Target, an alpha/beta hydrolase from Lactobacillus mulieris: MKIYIYLHGGPFFILENLNDDPFTQYFNKMLKNVFIINYPVVKRRGGVIDFQYVYQEIERLKIEKTNYELYLIGESYGGYLASLFSKYNLVEKIICISGFVSIKY

Starting design, an 82-residue minibinder: SELEVESDEDIKVELYEEGDNIVVKIELPNGRKHDIIFILLNVDGEFKAKVKARLKDDTAILTVTLESGDDTETYVFEYNLN

Structure prediction before any mutation:
Amino acid sequence: MKIYIYLHGGPFFILENLNDDPFTQYFNKMLKNVFIINYPVVKRRGGVIDFQYVYQEIERLKIEKTNYELYLIGESYGGYLASLFSKYNLVEKIICISGFVSIKY
Amino acid sequence: SELEVESDEDIKVELYEEGDNIVVKIELPNGRKHDIIFILLNVDGEFKAKVKARLKDDTAILTVTLESGDDTETYVFEYNLN
């Protein structure tokens, strides 16, 4: 069984309203077992605070959902955060959404 | 599309297109395998993807560079071998 963990990119003001992020709307509609992590968006020092927040949420999820394969999806800055998890052997795949042009509405 | 791989001899790297996605598969000297998928949005022509894998001490460093037109994105993945 697969669980998809989504790390949003910009705009970074969707902490309380997931409907404001087009990728969040898309993933909730198209995928099953999607968990969206609303990290605090503190980009300083390579995003260490954001990374630590996501790390704790992934570890909590692994405890609650044993025997699930975890896939980490990140868009833009979320893709950067996702790349930081390659060394921790916590997720089965990392999926980076690279957009060279603005996301449609 | 241009796909280029440079890897140290103990790291196996596959780089290929799958639909509109770029797939990177890495096998480390300790036997660990990992898949990375890049979903490329709004690429309406030629793009370039280069993967460089280097072994430094007990760390494998995978650098992925994606180019489309004048735009460039770089991702760095670290893997501990211990």

The site centers on a target strand running from K93 to G99, with F100 just beyond it and a helix bearing S83 and S86 nearby. Strand 4 of the starting binder pairs with this strand through backbone hydrogen bonds, while its strand 7 reaches both the helix and F100. All structures and effects on binding described here are computed predictions, not measurements.

Each step mutates the template, the best design so far. Mutated positions always belong to the binder.

## Step 1: Positions 34, 75 and 76

Problem: What follows from H to Y at position 34, Y to H at position 75 and V to T at position 76?

Solution: The design ranks worse, so the template stays. In the template, H34 on strand 4 rests against target I94, while on strand 7, Y75 meets target C96 and V76 grazes target S83. The mutant cannot be placed reliably, so its contacts offer no explanation.

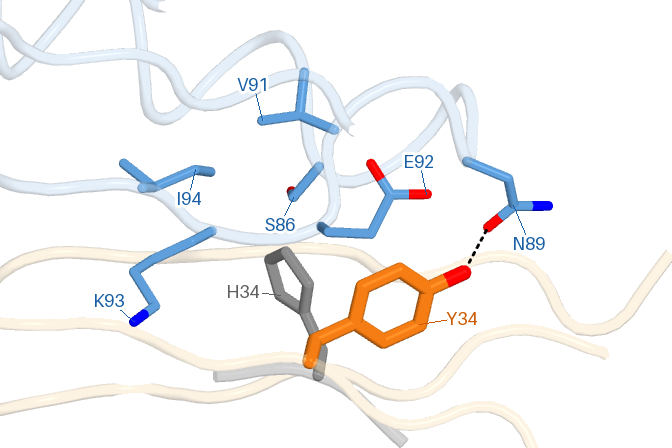
H to Y at position 34, with the old side chain gray, the new one orange, and target residues including V91 and I94 blue. The close-ups each come from a single predicted structure, whose polar contacts are dashed; only those that persist from model to model count as bonds in the text.

## Step 2: Positions 15, 35 and 41

Problem: How do L to I at position 15, D to E at position 35 and L to Y at position 41 fare?

Solution: Predicted to bind far more tightly, this design becomes the template. On strand 4, Y41 keeps leucine's contacts with target F23, I97 and G99 and adds a hydrogen bond to target E75. E35 gains a salt bridge to target K93 but loses a backbone bond to target I94. Position 15, on strand 2, makes no lasting contact. The new polar interactions probably help, though no mutation is tested alone.

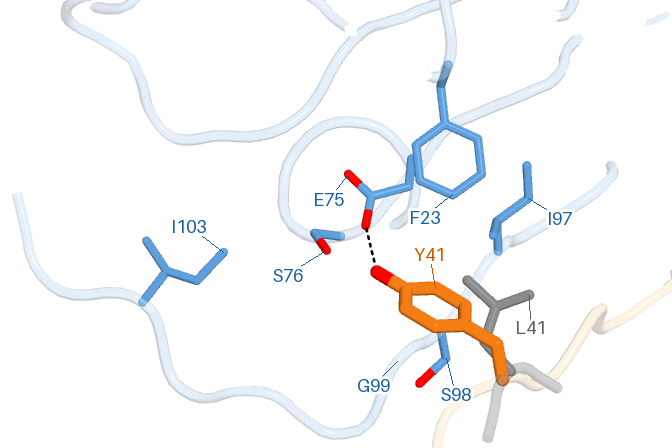
L to Y at position 41, with target F23, E75 and I97.

## Step 3: Positions 41 and 61

Problem: What happens with Y to E at position 41 and I to T at position 61?

Solution: The pair ranks worse and is dropped. E41 still touches target F23 and I97, but puts a negative charge beside target E75, where tyrosine made a hydrogen bond. Repulsion is a likely cause, since position 61, on strand 6, stays out of the interface.

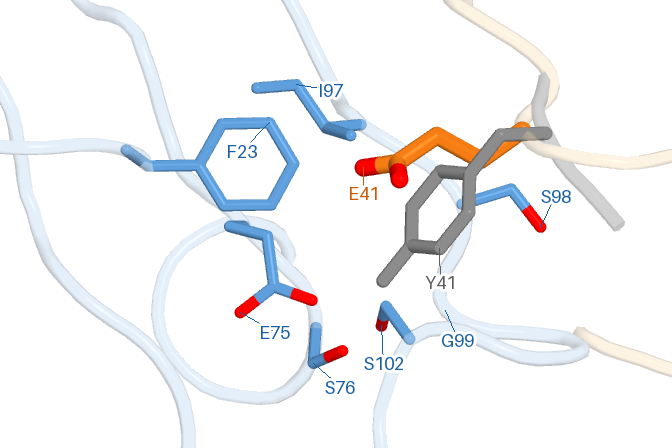
Y to E at position 41, with target F23, E75 and I97.

## Step 4: Position 40

Problem: What does L to Q at position 40 do?

Solution: Predicted binding is far weaker, so leucine stays. L40, on strand 4, lies against target F100, whereas glutamine finds no steady partner. Binder Y41 also loses its hydrogen bonds to target E75 and S98. A nonpolar contact with the aromatic ring seems to hold this end of the strand in place.

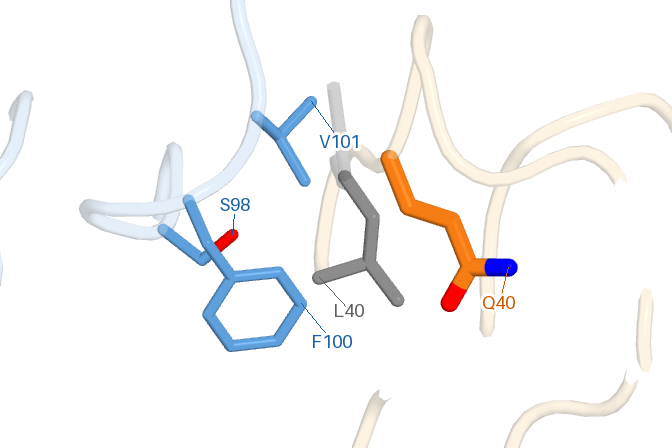
L to Q at position 40, with target S98, F100 and V101.

## Step 5: Position 38

Problem: How does F to L at position 38 compare with the template?

Solution: It ranks far worse and is discarded. The F38 ring, on strand 4, sits against target C96, which leucine hardly reaches. Binder L40 also loses contact with target F100. Hydrophobicity alone appears insufficient here without the ring's size and shape.

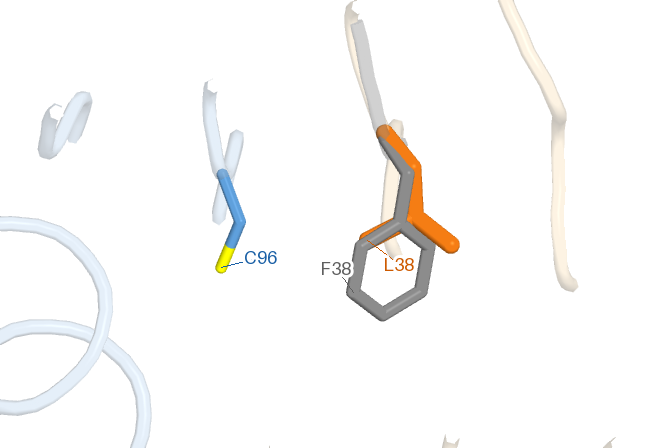
F to L at position 38, with target C96.

## Step 6: Positions 39 and 67

Problem: What comes of I to V at position 39 with E to D at position 67?

Solution: The mutant is predicted to bind much more weakly, and the template stands. On strand 4, V39 preserves the backbone bonds to target C96 and S98 and the contact with I97, but loses target I95. Position 67, on strand 6, only brushes target F100 either way, so valine's shorter reach is the likelier cause.

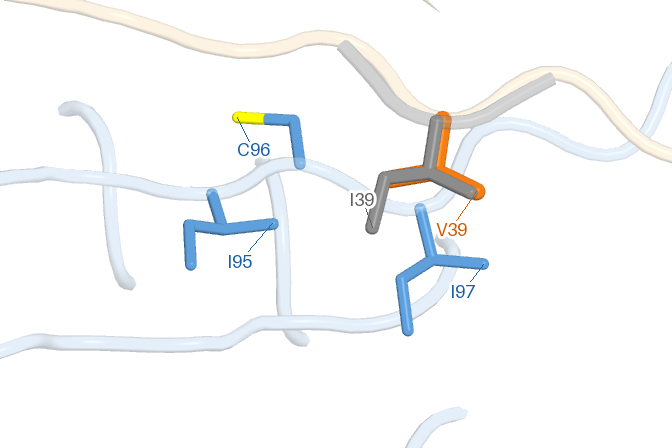
I to V at position 39, with target I95, C96 and I97.

## Step 7: Positions 38, 77 and 79

Problem: What results from F to L at position 38, F to S at position 77 and Y to E at position 79?

Solution: This combination ranks far worse and is dropped. It removes rings that meet the target at C96 (from F38), S83 and S86 (from F77), and S86 (from Y79), and no dependable bound arrangement emerges. L38 is already costly alone, so the share of the strand 7 mutations is unknown.

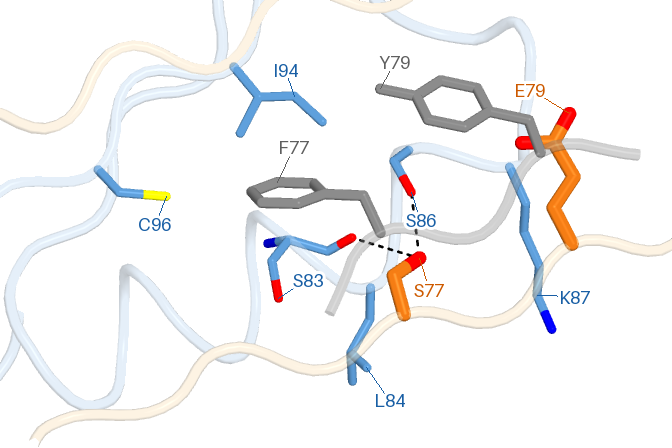
F to S at position 77 and Y to E at position 79, with target S83, S86 and K87.

## Step 8: Position 37

Problem: What is the effect of I to E at position 37?

Solution: The design ranks better and becomes the template. E37 keeps isoleucine's contacts with target K93 and I95 and its strand pairing with target I94 and C96, while adding a salt bridge to K93. Glutamate's carbon stem apparently supplies enough packing, and its charged tip complements the lysine.

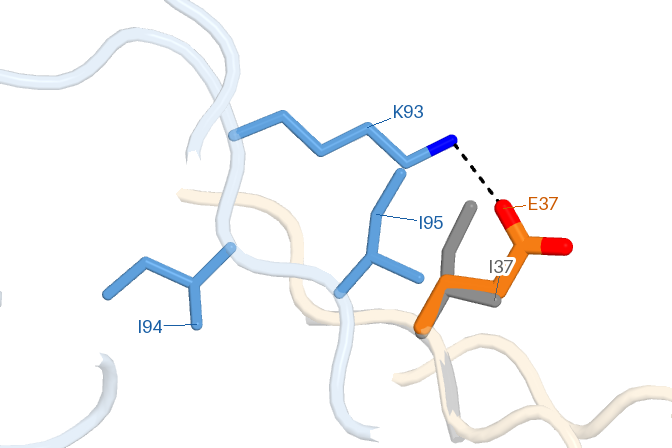
I to E at position 37, with target K93, I94 and I95.

## Step 9: Positions 67, 71 and 73

Problem: How do E to Y at position 67, D to N at position 71 and E to L at position 73 fare?

Solution: The ranking is about the same, and the template is kept. On strand 7, L73 gives up glutamate's hydrogen bonds to target S98 and F100, while N71 gains one to the backbone of target V101. Both still lie against target F100, which position 67 continues to skim. Gains and losses may cancel.

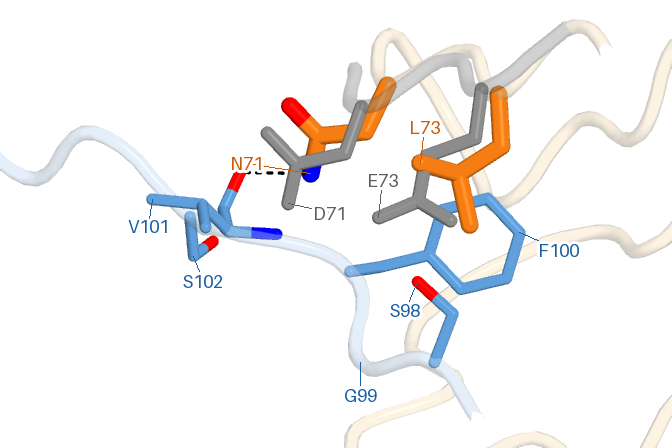
E to L at position 73 and D to N at position 71, with target S98, F100 and V101.

## Step 10: Positions 32, 66 and 71

Problem: What follows from R to E at position 32, L to M at position 66 and D to W at position 71?

Solution: Much weaker binding is predicted, so none is kept. R32, on strand 4, bonds to the backbone of target S86 and touches target N89; glutamate does neither. M66 and W71 both leave target F100 for S98, which M66 scarcely reaches. Losses at either end of the site could be responsible.

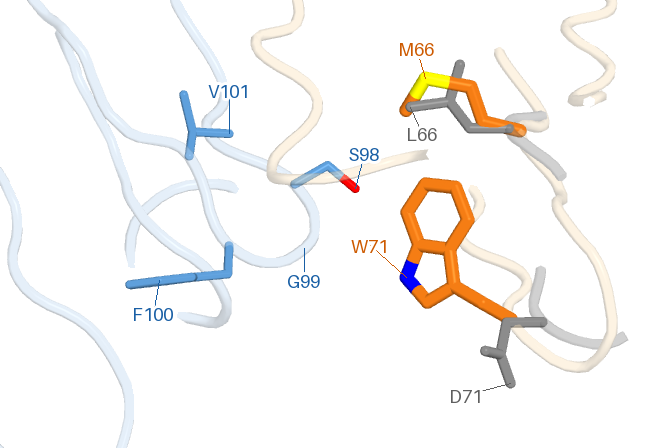
D to W at position 71 and L to M at position 66, with target S98 and F100.

## Step 11: Position 37

Problem: What does E to Y at position 37 do?

Solution: It ranks far worse, and glutamate stays. Tyrosine retains the backbone pairing and the contacts with target K93 and I95, but cannot form the salt bridge. The lost charge probably matters, and the bulky ring may add to the cost.

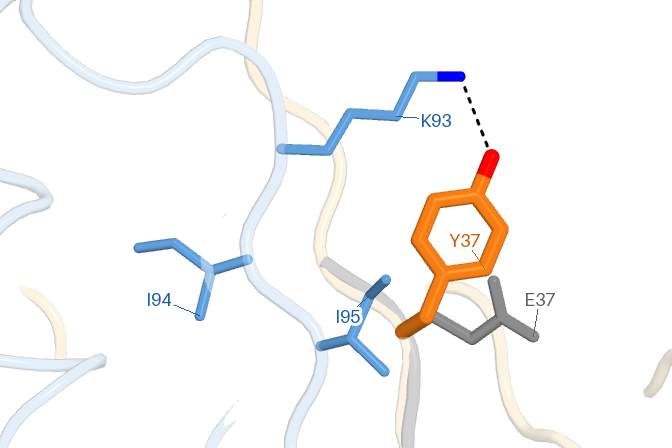
E to Y at position 37, with target K93, I94 and I95.

## Step 12: Positions 34 and 78

Problem: What happens with H to K at position 34 and E to N at position 78?

Solution: This design is predicted to bind more tightly and becomes the template. H34 bonds to the target backbone at V91; lysine reaches N89 as well, though it gives up contact with target I94. Binder E35 gains a backbone bond to target E92. On strand 7, N78 keeps its backbone bonds to target S86 and K87 but loses the K87 salt bridge. Lysine's flexible reach toward the loop's carbonyls plausibly helps, but the mutations are not tested separately.

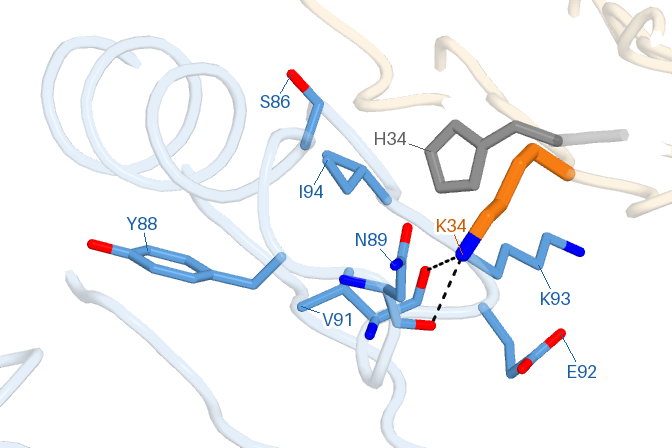
H to K at position 34, with target N89, V91 and I94.

## Step 13: Position 43

Problem: How does V to L at position 43 compare with the template?

Solution: Predicted binding is essentially unchanged, so valine remains. Either side chain in this loop leans on target F100. Binder F47 now touches that ring too, without evident benefit.

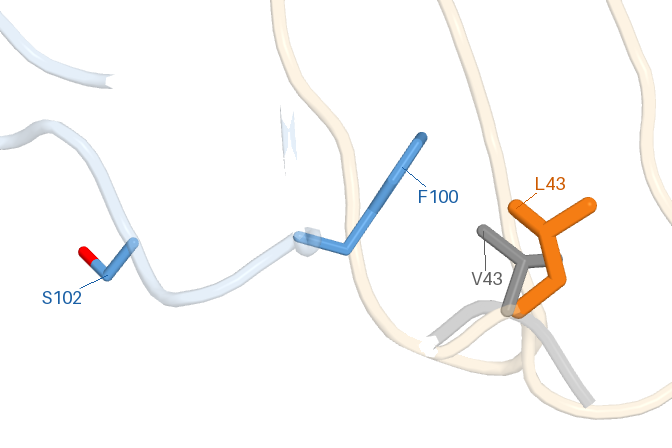
V to L at position 43, with target F100 and S102.

## Step 14: Positions 39 and 77

Problem: What comes of I to F at position 39 with F to H at position 77?

Solution: The pair ranks far worse and is discarded. In the template, I39 fits against target I95 and I97, and F77 against target S83, S86 and I94. The mutant's placement is too uncertain to interpret. A ring at 39 might crowd the paired strands, or the more polar histidine might pack poorly.

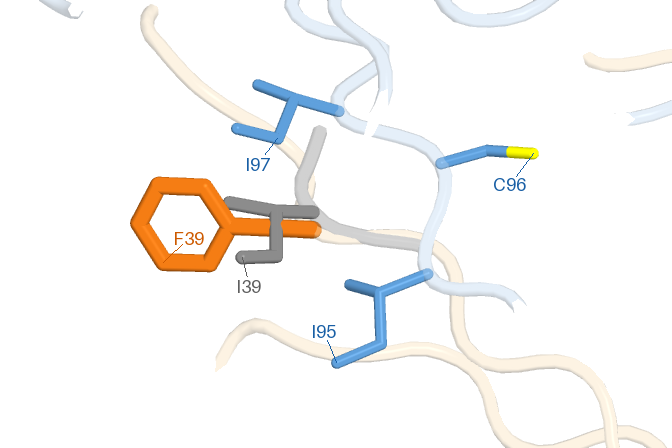
I to F at position 39, with target I95, C96 and I97.

## Step 15: Position 36

Problem: What is the effect of I to L at position 36?

Solution: The design ranks about level with the template, which stays. Both residues make only glancing contact from strand 4 to target I94, so this conservative swap probably has little to disturb.

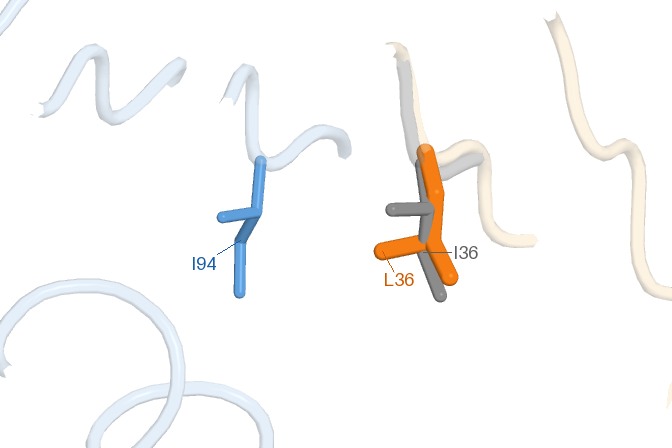
I to L at position 36, with target I94.

## Step 16: Positions 37, 71 and 75

Problem: What results from E to F at position 37, D to K at position 71 and Y to Q at position 75?

Solution: The mutant is predicted to bind far more weakly and is dropped. F37 keeps the strand pairing but loses the salt bridge to target K93. K71 stays on target F100 but loses aspartate's bond to the backbone of target S102. Q75 gives up tyrosine's contact with target C96. Each loss may contribute, and the first echoes step 11.

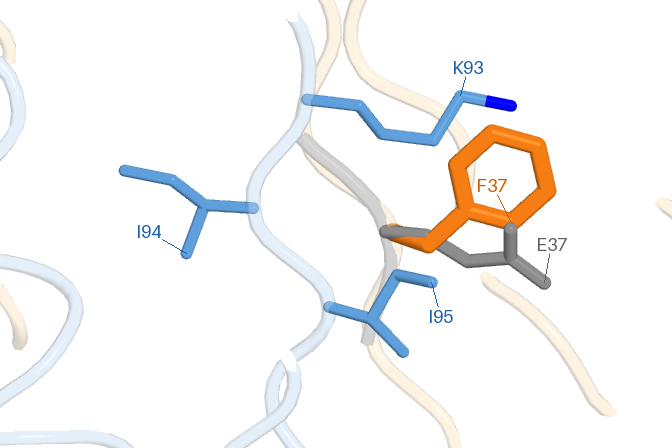
E to F at position 37, with target K93, I94 and I95.

## The resulting design

The best design overall comes from step 12: SELEVESDEDIKVEIYEEGDNIVVKIELPNGRKKEIEFILYNVDGEFKAKVKARLKDDTAILTVTLESGDDTETYVFNYNLN

It ranks far better than the start, and its interface is predicted with confidence. It carries I15, E35 and Y41 from step 2, E37 from step 8, and K34 and N78 from step 12.

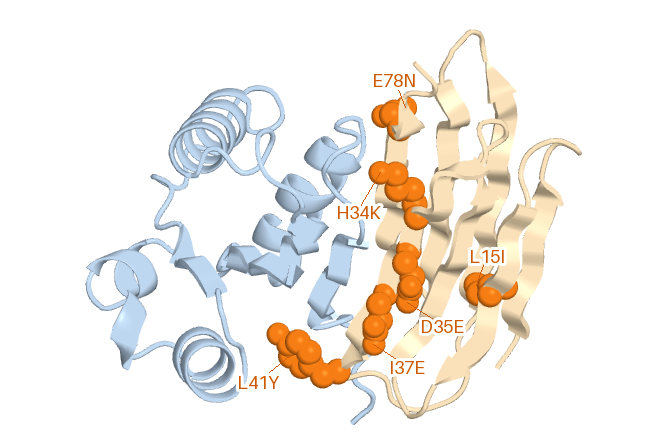
The final complex, with the target pale blue, the binder pale orange and side chains that differ from the start as orange spheres.

## What this target wants

The predictions favor a binder strand paired with the target backbone from E92 to S98, with side chains matched to the changing chemistry along it. At one end, they favor glutamates at binder positions 35 and 37 beside target K93, and lysine at 34 toward the target loop; of these, only E37 is tested alone. In the middle, they favor nonpolar packing: phenylalanine at 38 on target C96, isoleucine at 39 on target I95 and I97, and leucine at 40 on target F100. Tyrosine at 41 combines packing with a hydrogen bond to target E75.

Binder R32, L66, D71 and the aromatic Y75, F77 and Y79 complete much of the interface, although their value is inferred from combined mutations. Binder positions 36 and 43 tolerate leucine.

The clearest things to avoid are an aromatic ring at 37, a smaller side chain at 38 and a polar one at 40. With less certainty, the predictions also disfavor resizing I39, replacing Y75 or F77 with smaller polar residues, and placing an acid at 41 next to target E75.